The target was a bacterial transcriptional regulator.

Target sequence: MPEITRFYGIVIKMYFGDHLPPHFHAIYGEYVGMFNINTLEMIEGDLPKRAREMIIEWASKYQNELLDIWESQKFIRLPGLE

Starting minibinder: QSAREEYEELKRIYEELKERAERIDSRRVREILERVDRLIDYVDNSNFDDDHLFVYVLQFRRLLRKLVEAMNQ

Co-folded model of the target and the binder:
Amino acid sequence: MPEITRFYGIVIKMYFGDHLPPHFHAIYGEYVGMFNINTLEMIEGDLPKRAREMIIEWASKYQNELLDIWESQKFIRLPGLE
Amino acid sequence: QSAREEYEELKRIYEELKERAERIDSRRVREILERVDRLIDYVDNSNFDDDHLFVYVLQFRRLLRKLVEAMNQ
Repeated sequence: MPEITRFYGIVIKMYFGDHLPPHFHAIYGEYVGMFNINTLEMIEGDLPKRAREMIIEWASKYQNELLDIWESQKFIRLPGLE
Repeated sequence: QSAREEYEELKRIYEELKERAERIDSRRVREILERVDRLIDYVDNSNFDDDHLFVYVLQFRRLLRKLVEAMNQ
């Protein structure tokens, strides 16, 4: 299961693609966004503003761990947003 | 319906819409067309399993809704 964490109805997933920068997906209901782990910018998709703000807050806190997961190709769950 | 089946159906719907959408003089419509084209190119040049493909199906659904909305402005 590629789920890294979930919080406030947001699900964070990582998959490994070999030609994109390190990224994760955030799913919120019917909305979905793809985020660059290094810049924390949304590469593609759309999400309500508050969901985007919570995702960026969470990802900034766990950015190093997200990069470690990406580099190791090993799924590890992370804490949600507190 | 599998994510692969839905993806192919969305592509068929998009191709029908694209013909009309390209004739609309709207920056917003053109920008959405570019986003859908990029999504299709990425998915078609990847080998995603159904779980992975499903996140792109969600993106595709959202983009087609936006396209129809923009075409109706």

All structures and effects on binding were computed, not measured.

The first design was Arg35Ser + Arg62Ala. Binder Arg35, on helix 2, had formed a salt bridge with target Glu44, while Arg62, on helix 3, had paired with target Asp46 and rested against Tyr31. It was predicted to bind far worse. No reliable pose emerged, and the two effects could not be separated.

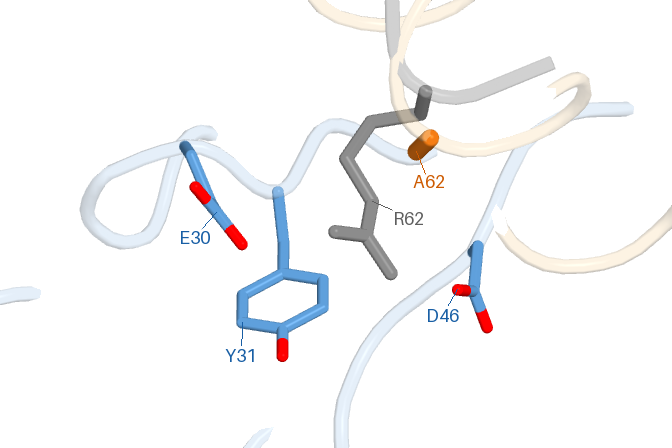
Arg62Ala (old side chain gray, new orange) beside target Glu30, Tyr31 and Asp46 (blue). These views use one predicted model apiece and draw its polar contacts as dashes; a bond that most other predictions lack is treated as absent in the text.

His52Asn + Arg65Gln changed two helix 3 residues: a histidine lying against target Tyr15 and an arginine paired with target Glu30. This was a far poorer predicted binder. It had no dependable pose, so either loss could have been responsible.

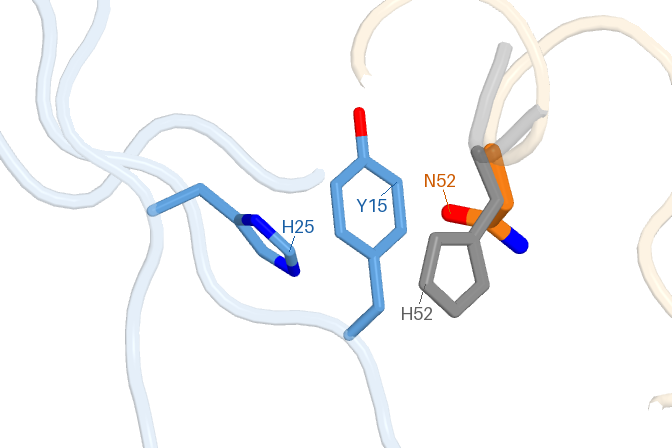
His52Asn, overlaid on the parent's pose, with target Tyr15 and His25.

Arg35Ala + Val55Phe replaced the partner of target Glu44 and a helix 3 valine seated against target Tyr15 and His25. The design was predicted to bind much worse and could not be placed with confidence. Lost charge pairing and crowding by the phenyl ring were both plausible causes.

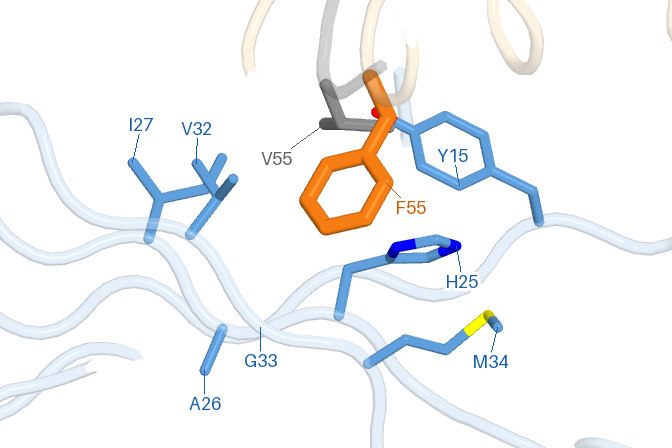
Val55Phe among target Tyr15, His25, Ile27 and Val32.

His52Arg + Arg62Ala altered the binder's contact with target Tyr15 and its link to target Tyr31 and Asp46. The result was a poorer predicted binder. With the pose uncertain, contacts offered no explanation.

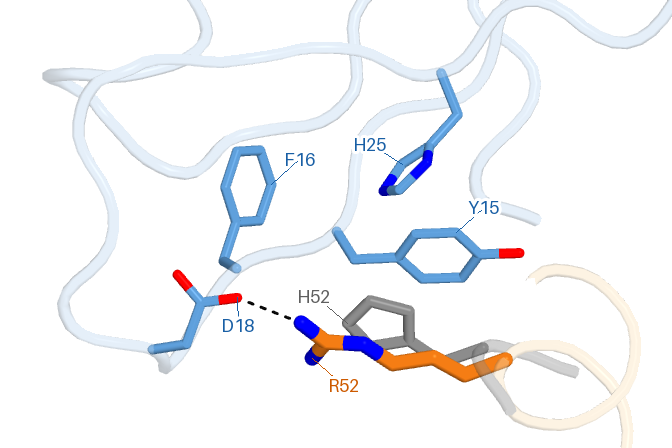
His52Arg near target Tyr15, Phe16, Asp18 and His25.

Gln59His swapped a helix 3 glutamine that had leaned on target Val32. It was predicted to bind far better and became the parent sequence. The histidine hydrogen-bonded to target His25 and lay across Val32, Gly33, Met34 and Glu44, suggesting that a flat, polar ring suited this strand surface. Binder Leu63 also reached target Glu44, and binder Lys66 bonded to the target's Gly45 backbone, although binder Arg65 lost its salt bridge.

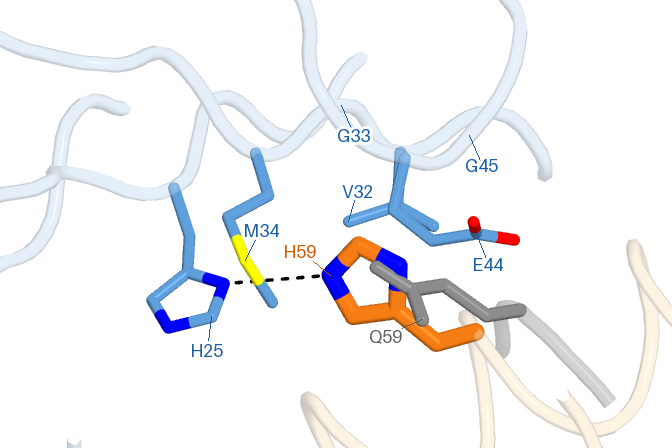
Gln59His with target His25, Val32, Gly33, Met34 and Glu44.

His52Lys replaced a histidine that now touched target Tyr15 and hydrogen-bonded to Asp18. This design was predicted to bind about as well as the parent sequence and was not kept. Lysine stayed against Tyr15 and formed a salt bridge with Asp18, a gain perhaps offset by hydrogen bonds that binder Tyr42 and Tyr56 lost to the target's Asp18–His19 loop.

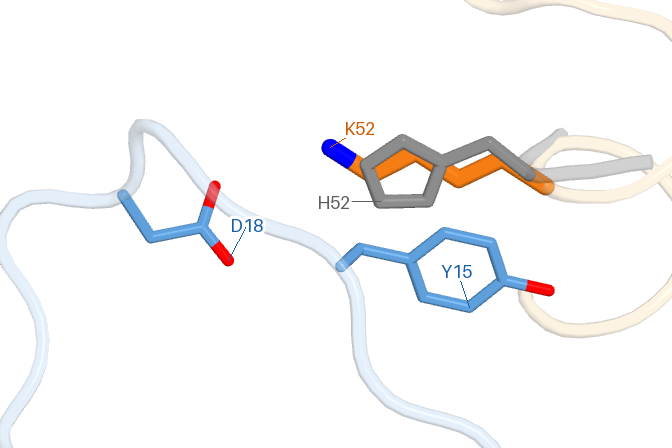
His52Lys beside target Tyr15 and Asp18.

Val55Ile enlarged the side chain resting on target Tyr15 and His25. It made a much poorer predicted binder. Isoleucine additionally reached target Ile27 and Val32, but binder Asp51 lost its backbone hydrogen bond to Tyr15, and binder Tyr56 its bond to target His19. The extra bulk may have shifted the helix.

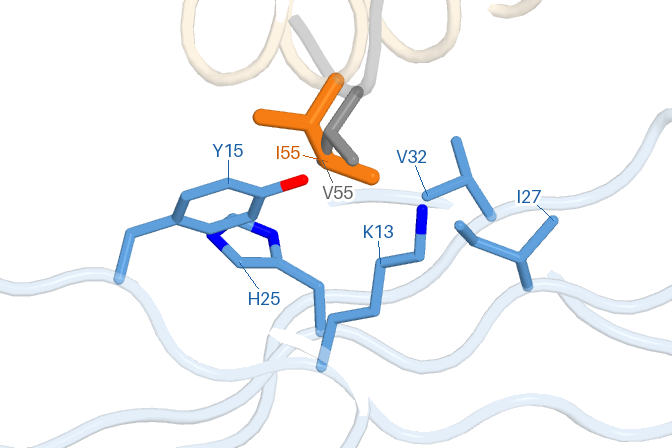
Val55Ile among target Tyr15, His25, Ile27 and Val32.

Arg65Tyr changed a binder residue that no longer had a consistent partner. The design was predicted to bind worse. Tyrosine found no partner either, and some binder contacts with target His19 and Gly45 disappeared. Local contacts did not explain this, though positive charge may have been useful near the acidic target surface.

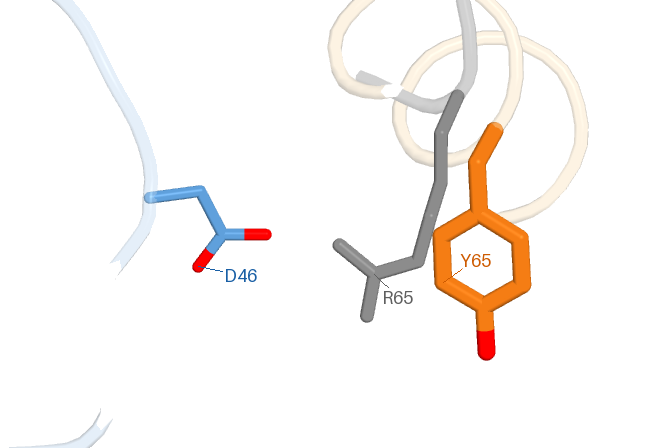
Arg65Tyr with target Asp46.

Arg35Leu put a hydrophobic residue in place of the arginine paired with target Glu44. It was a far poorer predicted binder. Leucine only grazed the glutamate and other contacts held, which pointed to the salt bridge itself as the important loss.

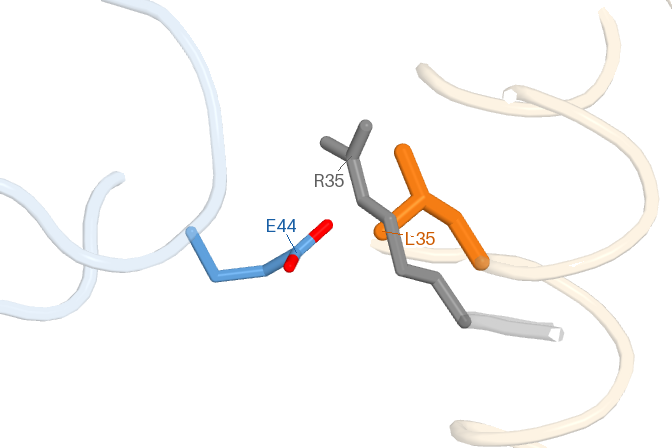
Arg35Leu opposite target Glu44.

Arg62Ser shortened a residue that bridged to target Glu30 and Asp46 and touched Tyr31. The design was predicted to bind better and became the parent sequence. Serine sat against Asp46, while binder His59 and Lys66 lost their packing with target Glu44 and Asp46, respectively. The contacts did not account for the gain; possibly a small side chain was easier to accommodate.

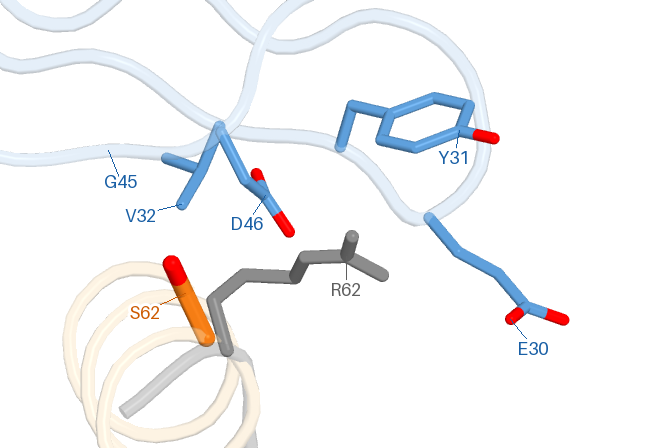
Arg62Ser near target Glu30, Tyr31 and Asp46.

Glu15Ala + Leu63Phe combined a helix 1 position lacking stable target contact with a helix 3 leucine that only brushed target Glu44. The pair was predicted to bind worse. Phenylalanine pressed against Glu44, and binder Ser62 parted from target Asp46. A nonpolar ring probably offered little to a carboxylate, though the helix 1 swap could also have contributed.

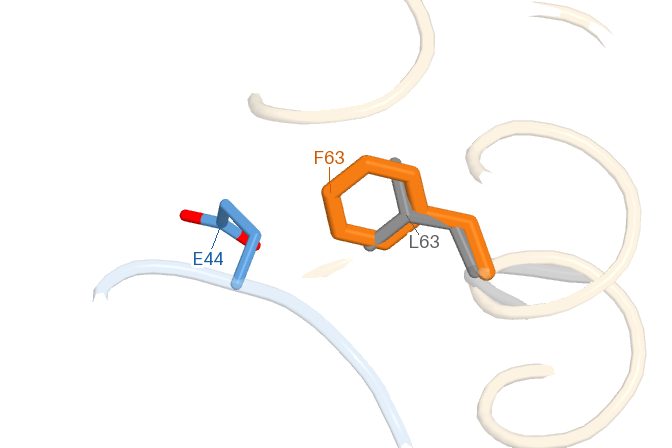
Leu63Phe beside target Glu44.

His52Met exchanged the ring that contacted target Tyr15 and Asp18 for a flexible, nonpolar chain. This gave a much poorer predicted binder, with no trustworthy pose. Methionine's inability to donate a hydrogen bond to Asp18 was a likely factor.

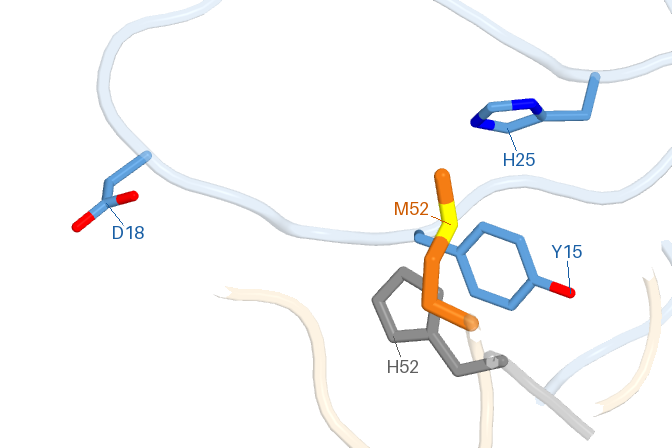
His52Met with target Tyr15, Asp18 and His25.

Asp51Thr replaced a helix 3 residue that formed a salt bridge with target Lys13 and hydrogen bonds to Tyr15, including a backbone bond. It was predicted to bind far worse. Threonine scarcely reached Tyr15, and binder Tyr56 and Ser62 also lost contacts. The aspartate appeared to anchor this end of the helix in a way a neutral hydroxyl could not.

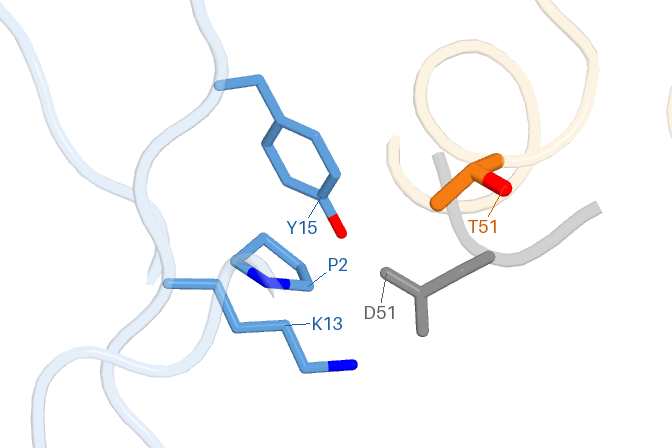
Asp51Thr near target Pro2, Lys13 and Tyr15.

Arg35Gln + Tyr42Asn changed two helix 2 residues, the partner of target Glu44 and a tyrosine that packed against and hydrogen-bonded to target Asp18 and His19. A far poorer predicted binder resulted. Both amides made only glancing contact with those residues, probably for lack of reach, and the cost could not be divided between them.

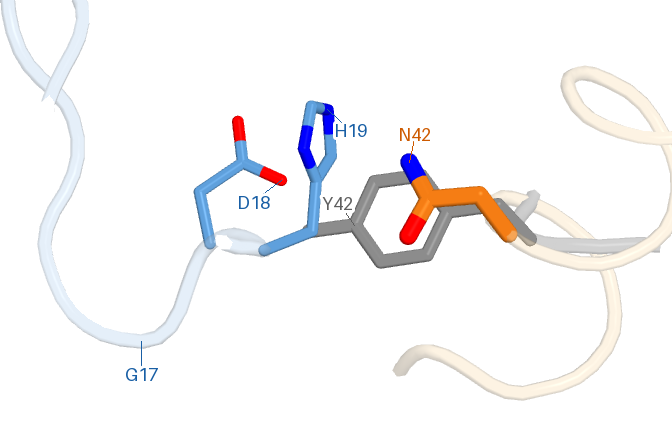
Tyr42Asn beside target Gly17, Asp18 and His19.

Tyr56Glu removed a helix 3 ring that lay on target His25 and Met34 and hydrogen-bonded to Asp18 and His19. The design was predicted to bind much worse, and its placement was uncertain. Glutamate likely gave up the aromatic packing while bringing a repulsive charge near Asp18.

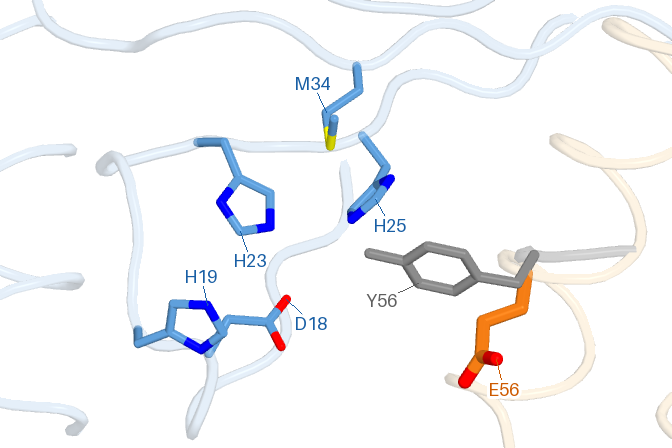
Tyr56Glu among target Asp18, His19, His25 and Met34.

His52Lys + Val55Thr changed the histidine touching target Tyr15 and Asp18 and the valine touching target Tyr15 and His25. This was a better predicted binder, and both swaps entered the parent sequence. Lysine kept the Tyr15 contact and paired with Asp18; threonine retained valine's contacts, reached target Ile27 and hydrogen-bonded to Tyr15. Since His52Lys alone had been neutral in an earlier parent, the gain may have come from adding a hydroxyl without adding bulk, or from the combination.

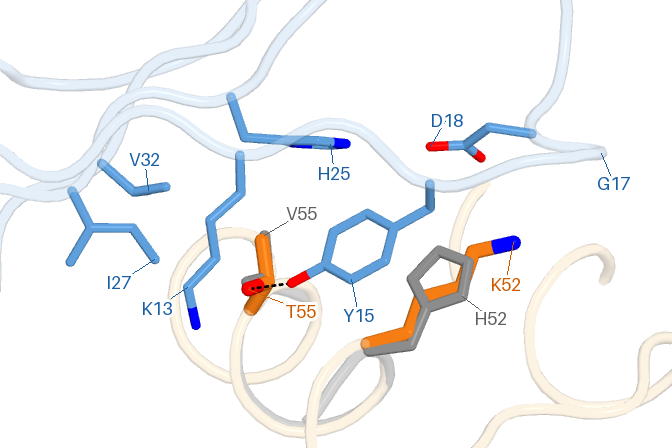
His52Lys + Val55Thr with target Tyr15, Asp18, His25 and Ile27.

Arg35Tyr + Ser62Tyr placed aromatic rings at the binder positions contacting target Glu44 and Asp46. It was predicted to bind far worse. Binder Tyr35 hydrogen-bonded to Glu44 and Tyr62 covered target Glu44 through Asp46, but several contacts with the target's Asp18–His19 loop vanished. A neutral hydrogen bond may have been a poor substitute for the salt bridge, or the rings may have displaced the binder.

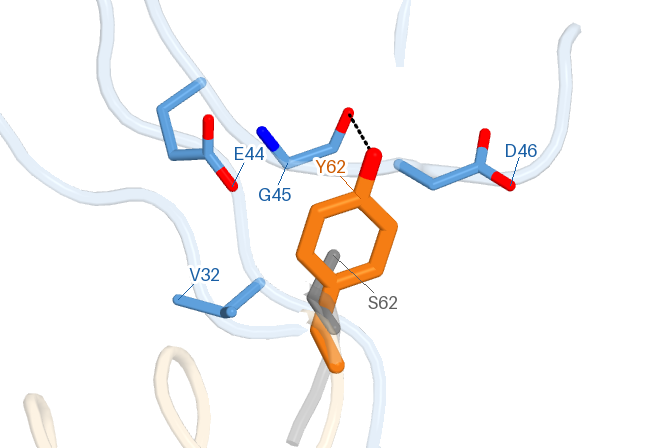
Ser62Tyr near target Val32, Glu44, Gly45 and Asp46.

Arg4Leu + Lys52Arg altered a helix 1 residue with no regular target contact and the lysine engaging target Tyr15 and Asp18. The design was a much poorer predicted binder. Arginine preserved both contacts and bonded to the target's Phe16 backbone, but binder Arg35 lost its salt bridge and binder Tyr42 its hydrogen bonds. Helix 2 may have moved, though neither swap was isolated.

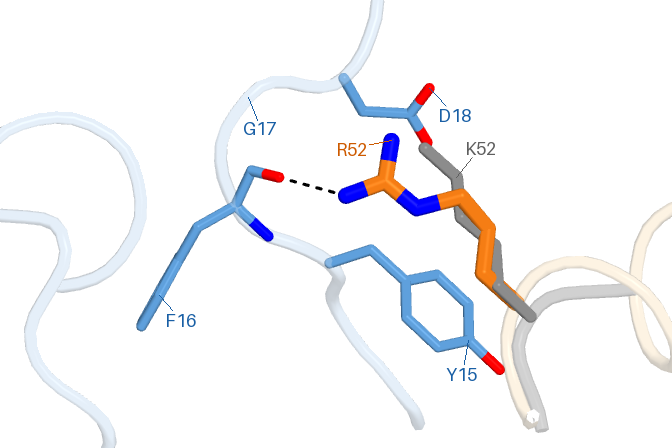
Lys52Arg beside target Tyr15, Phe16, Gly17 and Asp18.

Lys52Gln + His59Phe replaced the lysine paired with target Asp18 and the histidine hydrogen-bonded to target His25. Together they were predicted to bind far worse. Glutamine kept only the contact with target Tyr15, while phenylalanine spread onto target Glu44 and Gly45 but could not hydrogen-bond to His25. Broader packing apparently did not repay the lost polar interactions.

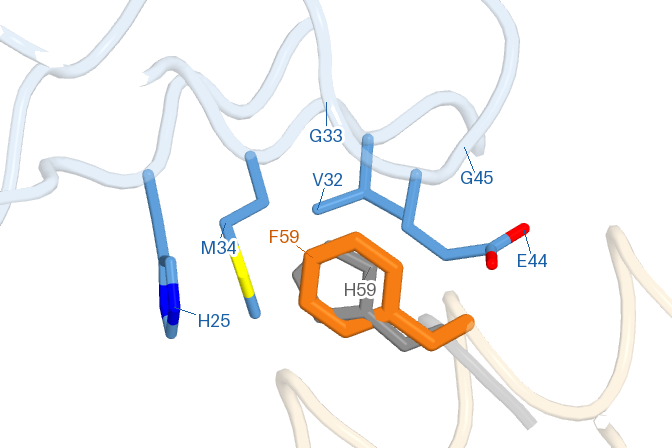
His59Phe with target His25, Val32, Met34, Glu44 and Gly45.

The best design overall carried His52Lys + Val55Thr + Gln59His + Arg62Ser. It was predicted to bind far better than the starting minibinder, with a confidently modelled interface.

Final sequence: QSAREEYEELKRIYEELKERAERIDSRRVREILERVDRLIDYVDNSNFDDDKLFTYVLHFRSLLRKLVEAMNQ

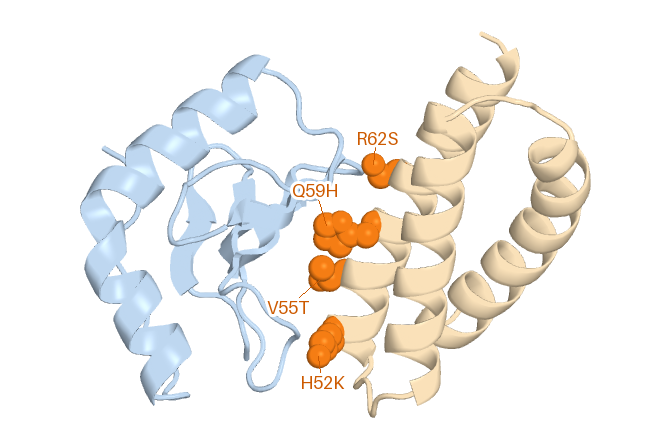
The final complex, with the target pale blue, the binder pale orange and the swapped side chains as orange spheres.

The predictions favored a binder whose helix 3 combined close packing with specific polar contacts. On the target's strands, that meant binder His59 bonding to target His25, binder Tyr56 lying on His25 and Met34, and a compact Thr55 that also bonded to target Tyr15. Binder Leu58 packed against target Ile27, Glu30 and Val32 but was never varied. Around this patch, the preferred charges were complementary: binder Asp51, Lys52 and Arg35 facing target Lys13, Asp18 and Glu44, respectively, with histidine also acceptable at 52. Binder Tyr42 and Tyr56 held the target's Asp18–His19 loop, and serine outperformed arginine at binder position 62.

The predictions disfavored enlarging binder position 55, removing the charge at 35, 51 or 65, and placing methionine at 52 or glutamate at 56. Phenylalanine at 59 or 63 and tyrosine at 62 also fared poorly, though only paired swaps tested them. Extra contact was generally not rewarded when existing hydrogen bonds or salt bridges were lost to obtain it, Gln59His being the clear exception.